Designing a minibinder against an HxlR-type helix-turn-helix protein

The site on this HTH hxlR-type domain-containing protein from Bacillota posed a problem of mixed chemistry. The target's hydrophobic I36, L41, L49, P74 and M75 lay among basic R38, R48 and R52 and acidic E35 and E46, so a binder had to cover greasy surface while accommodating charges of both signs.

Target sequence: MKVMTYKDAYTLGIAILQREDLCELLRQLDSCKKEIGRIALDMKVENRLMIRDGLQELTALGLVSTIIHKNVKPMQIEYALTNRGAKFLRAVKTIWETGEEIRKEYGAI

The starting design, a helical minibinder of 92 residues: SDKKIARDFVKDGLKILEEGNPMNLIHLYQFYKDEDAVKDVAKEVADEVEKGELSVDDLKEIFKELEEFLDEGGDVDELKEKFKEEVEKRKQ

Modelled complex:
């Protein structure tokens, strides 16, 4: 488990935002909970362990929750946004949408 | 391709086993249960790991045998039976 130490909330938020891999994982969970195999297929990513590790980071940050179904054999594991995760994703989307508007209007500066 | 998926399956399994906890191979099933090429061997691996009878070292040896089988041109459709064969060798 990584220990995250940040001086303030702004620095933490920027650090997460700069992780395009983590932000894409949040987007994958926007509409519904998913199993990791579904996430890997939808993202078309070959490095499945990177996806698992990213989901663990997001879980440690409280942005993703893990749902374990032990009544199914072998057990199934699903991932879902927490309320905090959904809130963070809305901010990510707003920043991206606004940035895209600026880029289209003014082109490359 | 089926062969690339099978190689990815075996390589991911070996990487997971480097973590030292054989139960982490359950993640391998979660990754591959919807991949037709390997879903049957993925389930077999998960079922075997849940029994808890094989050490992490046993499982590493088994997965290295799977990698060698594929390197030598082994048929992906035979991977499940190859896994079961290697398991039985280590239970004797």
């Amino acid at each position: 488990m990584k220990v995250m130490t940040y001086k303030d909330a702004y620095t933490l938020g920027i650090a997460i935002l700069q992780r395009e891999d983590l932000c894409e994982l949040l987007r994958q969970l926007d509409s519904c909970k998913k199993e990791i195999g579904r996430i890997a297929l939808d993202m078309k990513v070959e490095n499945r362990l990177m996806i698992r590790d990213g989901l663990q980071e997001l879980t440690a940050l409280g942005l993703v929750s893990t749902i374990i179904h032990k009544n199914v054999k072998p057990m199934q594991i699903e991932y879902a946004l927490t309320n905090r995760g959904a809130k963070f994703l809305r901010a990510v989307k707003t920043i991206w949408e606004t940035g895209e508007e600026i880029r289209k209007e003014y082109g490359a500066i | 391709s089926d062969k690339k998926i099978a190689r990815d399956f075996v390589k991911d399994g070996l990487k997971i086993l480097e973590e030292g906890n054989p139960m982490n191979l359950i993640h391998l099933y979660q990754f591959y249960k919807d991949e037709d090429a390997v879903k049957d061997v993925a389930k077999e691996v998960a079922d075997e790991v849940e029994k808890g009878e094989l050490s992490v070292d046993d499982l590493k040896e088994i997965f290295k045998e799977l990698e060698e089988f594929l390197d030598e041109g082994g048929d992906v459709d035979e991977l499940k039976e190859k896994f079961k064969e290697e398991v039985e060798k280590r239970k004797q």

All structures and binding effects described here, however plausible, were computed rather than measured. Each round mutated the current lead and was judged against it.

In round 1, predicted binding under F31Y was severely impaired. The binder's F31, in helix 2, had rested against target I36, R48, L49 and R52, and with tyrosine no reliable complex emerged. The added hydroxyl may have found neither room nor a partner. The starting design remained the current lead.

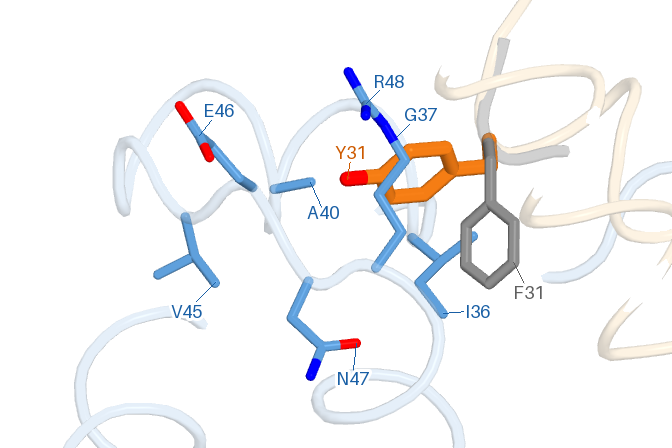
F31Y laid onto the earlier pose near target I36, A40 and R48, with the old side chain gray, the new one orange and target residues blue. Here and below, any dashes link polar atoms that lie close in one sampled model; the discussion ignores those that don't recur across predictions.

The short version for F31L, in round 2, was likely better binding. Leucine kept the contacts with target I36 and R48 and gave up those with L49 and R52, suggesting that a smaller hydrophobic side chain fitted more comfortably than a ring. This variant became the current lead.

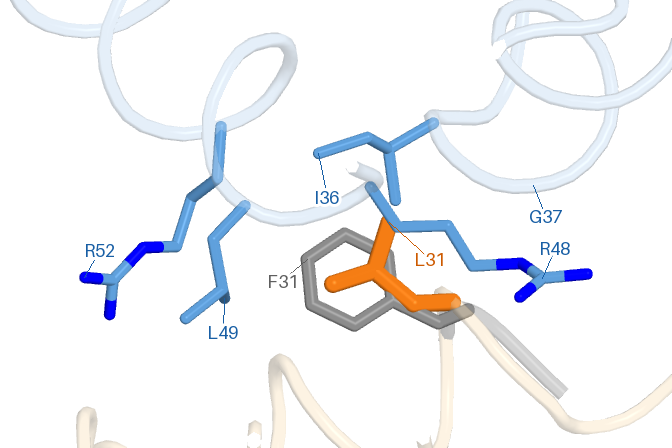
F31L with target I36, R48, L49 and R52.

The computed outcome of D8M in round 3 was an improvement, and it was carried forward. Aspartate in helix 1 had only grazed target R48, whereas methionine lay against both E46 and R48, plausibly covering their aliphatic stems. The binder's K4 also regained a salt bridge to target E46 and its L31 gained a backbone hydrogen bond with target R48, though its E50 lost a hydrogen bond to the target's M75 backbone.

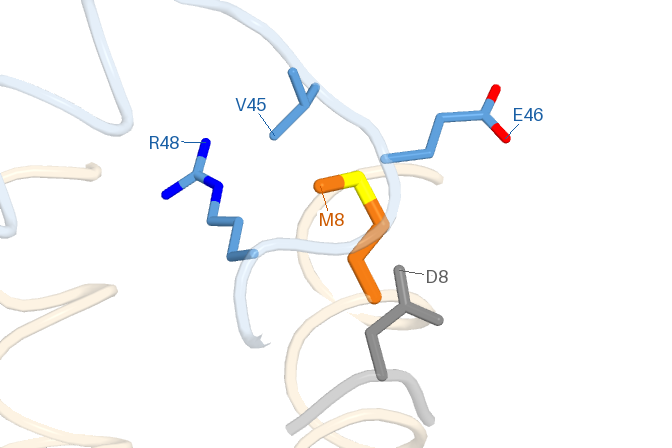
D8M with target V45, E46 and R48.

What D12L, Y29F and L31V did to modelled binding in round 4 was weaken it greatly. Binder D12 had touched target L49, Y29 had touched target P74, and L31 had met target I36 and R48. Valine may have been too short or too poor a helix former, but without a credible complex the loss could not be assigned to any one mutation.

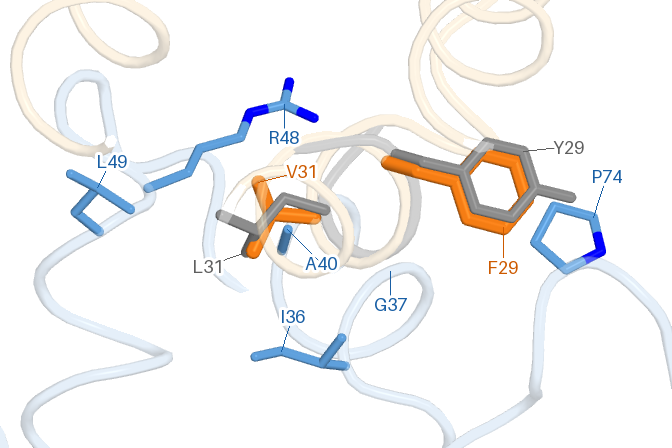
L31V and Y29F with target I36, R48, L49 and P74.

With D34Y in round 5, the target was predicted to find the binder a tighter partner. The aspartate, in the loop after helix 2, had touched target L41 while sitting near the like charge of target E35. Tyrosine hydrogen-bonded to that glutamate and packed against it and target G37, probably turning a repulsion into an attraction. The mutation joined the current lead.

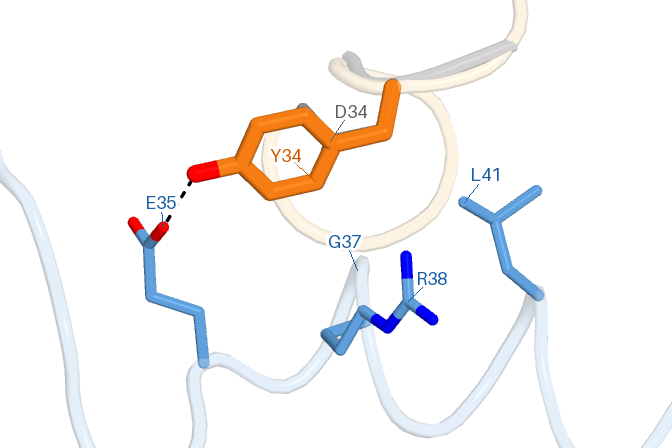
D34Y with target E35, G37, R38 and L41.

In round 6, predicted binding under K15L, Q30M and K43V was preserved, and the current lead stood. Leucine at binder position 15 touched target L49 as lysine had. Methionine at 30 kept the backbone hydrogen bond with target G37 and traded a hydrogen bond to target M75 for packing, while valine at 43 lost contact with target P74. These changes either mattered little or cancelled out.

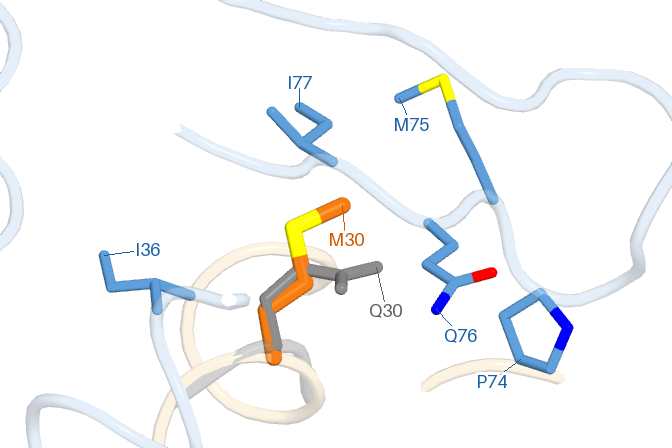
Q30M with target I36, P74, M75 and I77.

For Q30N in round 7, the short version was likely no change, and it was not adopted then. Asparagine kept the hydrogen bonds to the backbones of target G37 and M75 and added one to that of I77, while binder H27 lost its hydrogen bond to target R52. Position 30 appeared tolerant, perhaps because the bond to G37 used only the main chain.

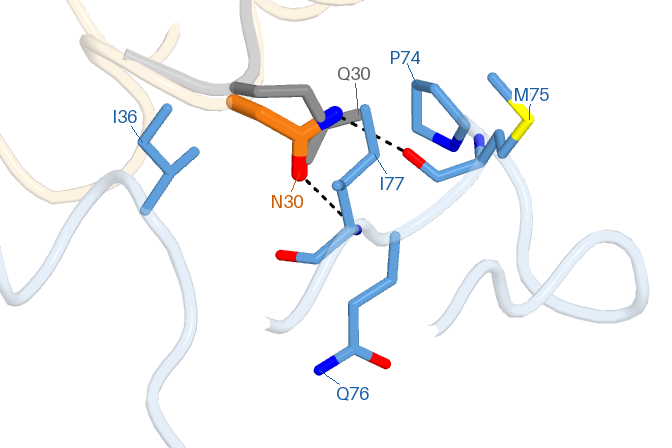
Q30N with target I36, P74, M75 and I77.

The computed outcome of K4N, E19N and E35R in round 8 was a large loss, with no dependable bound structure. The original binder residues had formed salt bridges with target E46, R52 and R48, respectively. Removing those pairings and setting an arginine opposite R48 probably spoiled the charge match, although the individual effects were not separated.

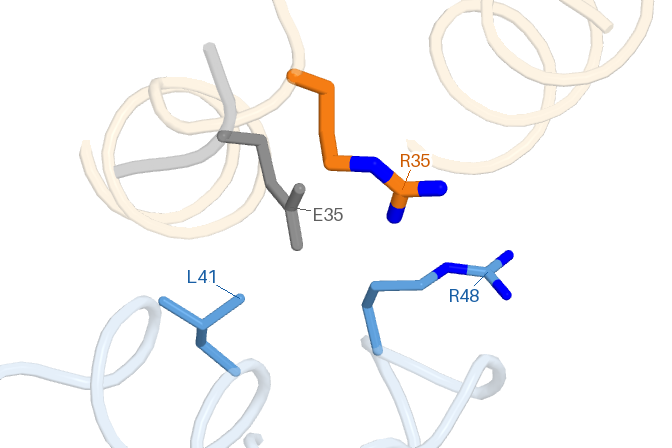
Binder E35R with target L41 and R48.

In round 9, R7K left modelled binding about as it was and was not kept. Neither side chain at this helix 1 position made lasting contact with the target, and the charge stayed the same.

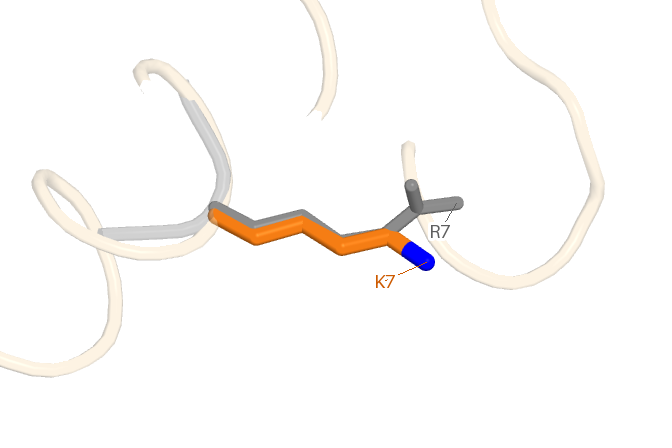
R7K, with no target residue close enough to be drawn.

Given D12Y, Y34N and K43G in round 10, the target was expected to find the binder a much looser partner. Tyrosine at 12 added target N47 to the existing L49 contact. Asparagine at 34 touched target L41 but surrendered the contacts with target E35 and G37, and glycine at 43 let go of target P74 and may have destabilized helix 3. Binder M8 also came away from target E46 and R48, so several causes were possible.

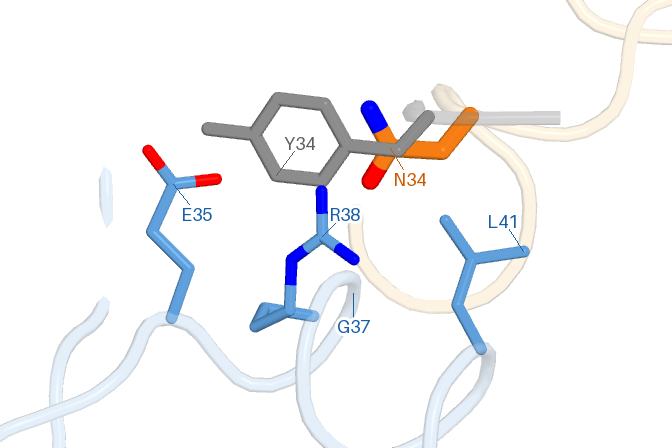
Y34N with target E35, G37, R38 and L41.

In round 11, predicted binding under M8D, H27Y and Y34P was impaired. Aspartate at 8 replaced methionine's packing with a salt bridge to target R48. Tyrosine at 27 still touched target R52 but without histidine's hydrogen bond, and proline at 34 kept target G37 while losing target E35. The new salt bridge apparently could not repay the combined losses.

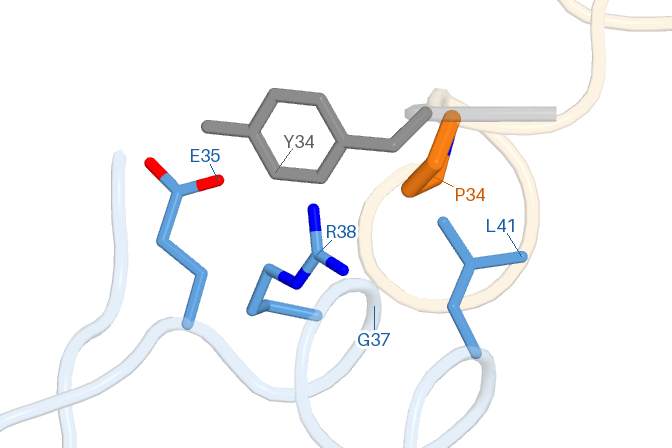
Y34P with target E35, G37, R38 and L41.

The short version for L31F, the reversion in round 12, was likely much worse binding. The ring again reached target L49 and R52, but binder M8 lost target R48, binder E35 lost target L41, and binder H27 lost its hydrogen bond to R52. Together with the earlier substitutions here, this suggested that an aromatic ring won its extra contacts at the expense of the surrounding interface.

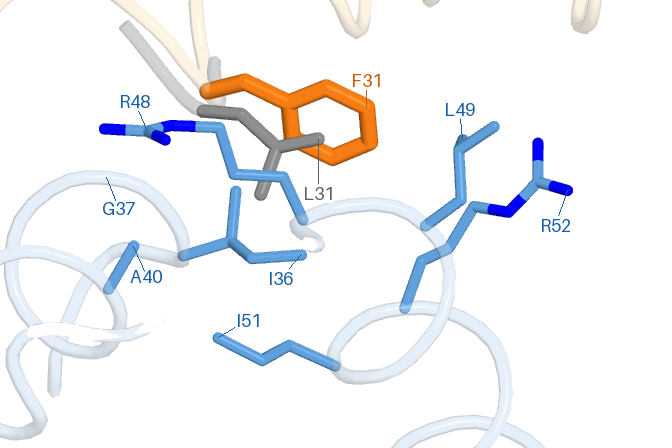
L31F with target I36, R48, L49 and R52.

The computed outcome of I16F in round 13 was a loss. Isoleucine in helix 1 had rested on target L49, and phenylalanine extended to R52 as well. Binder H27 left that arginine for target I36 and I77, so the larger residue may have displaced a useful interaction.

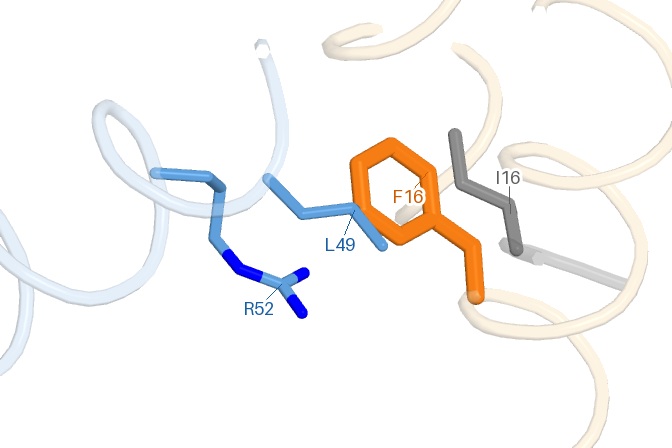
I16F with target L49 and R52.

What H27D, Q30N and E50M did to modelled binding in round 14 was strengthen it, and all three entered the current lead. Aspartate at 27, in helix 2, turned a hydrogen bond with target R52 into a salt bridge. Asparagine at 30 retained only the backbone bond with target G37. Methionine at 50, in helix 3, exchanged a salt bridge to target K73 for contact with target P74, which binder I26 now also touched. Since Q30N alone had been neutral, the gain plausibly came from the charge pair, the hydrophobic cover or both.

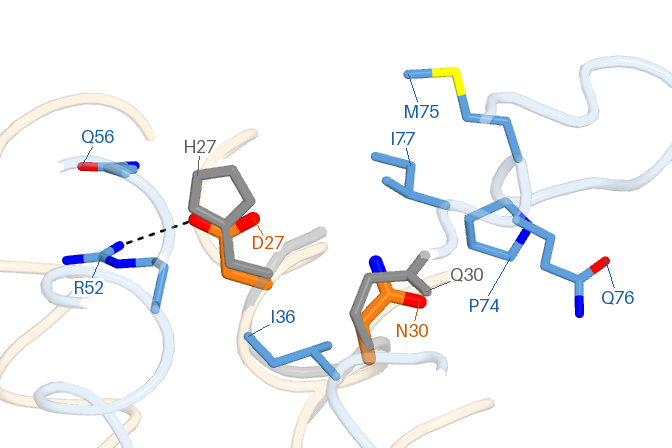
Q30N and H27D with target I36, R52, M75 and I77.

With D27K, Y32L and E35F in round 15, the target was predicted to find the binder a far looser partner, and no convincing complex formed. Binder D27 had paired with target R52, while binder Y32 had leaned on target R48 and binder E35 had paired with it. Stripping acids from these arginines and introducing a lysine was a likely cause, though losing the tyrosine could have contributed.

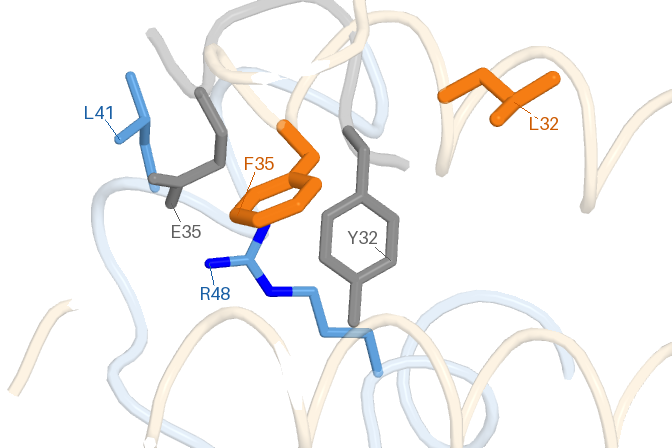
Binder E35F and Y32L laid onto the earlier pose near target L41 and R48.

In round 16, predicted binding under E35K alone was severely impaired. The lysine in the binder's loop still lay against target L41 and R48, but the salt bridge to R48 became a meeting of positive charges. With the packing retained, charge was the most likely explanation.

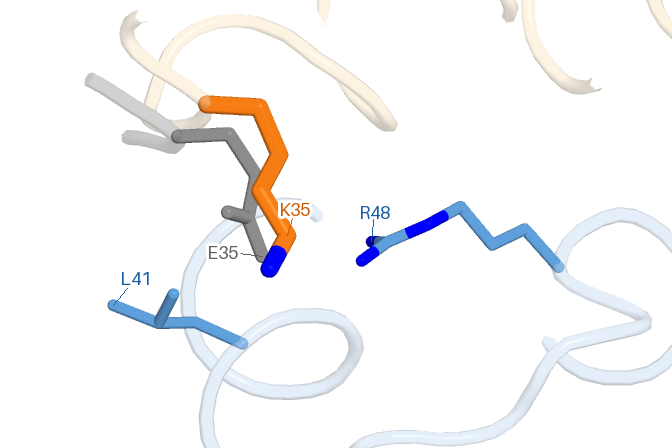
Binder E35K with target L41 and R48.

For Y34K in round 17, the short version was likely much worse binding. Lysine formed a salt bridge with target E35, but it lost tyrosine's contact with target L41 and sat near the positive target R38. Binder M50 also slipped off target P74. Aspartate and lysine had each met a like charge here, which suggested that this spot between opposite charges suited a neutral residue.

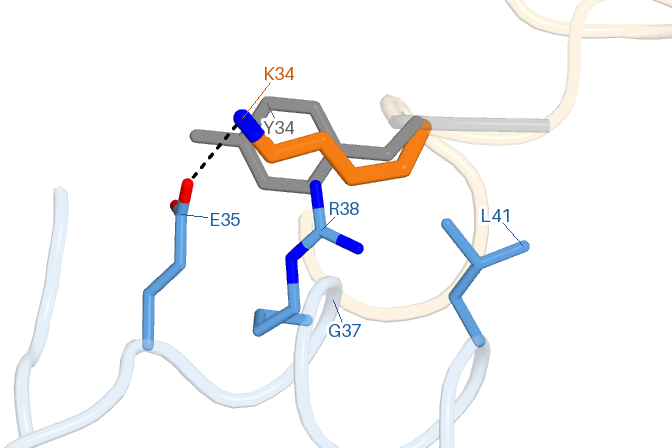
Y34K with target E35, G37, R38 and L41.

The best design overall came from round 14 and carried D8M, H27D, Q30N, F31L, D34Y and E50M. It was predicted to bind far better than the starting design, with a confidently modelled interface.

Final sequence: SDKKIARMFVKDGLKILEEGNPMNLIDLYNLYKYEDAVKDVAKEVADEVMKGELSVDDLKEIFKELEEFLDEGGDVDELKEKFKEEVEKRKQ

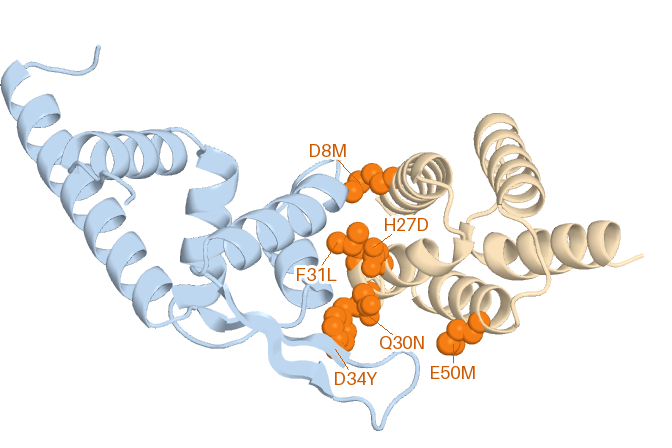
The whole final complex, with the target pale blue, the binder pale orange and side chains that differ from the start as orange spheres.

The predictions favored a binder built around the target's R48, L49 and R52. They preferred leucine at binder position 31 against target I36 and R48, methionine at 8 across target E46 and R48, tyrosine at 34 beside target E35 and G37, and an acid at 35 facing target R48. Less directly, through combined mutations, they supported acids at 19 and 27 for target R52, lysine at 4 for target E46, and methionine at 50 over target P74. Binder positions 7 and 30 tolerated the substitutions tried. The predictions argued against aromatic rings at 31, phenylalanine at 16, either charge at 34, and positive side chains facing the target's arginines.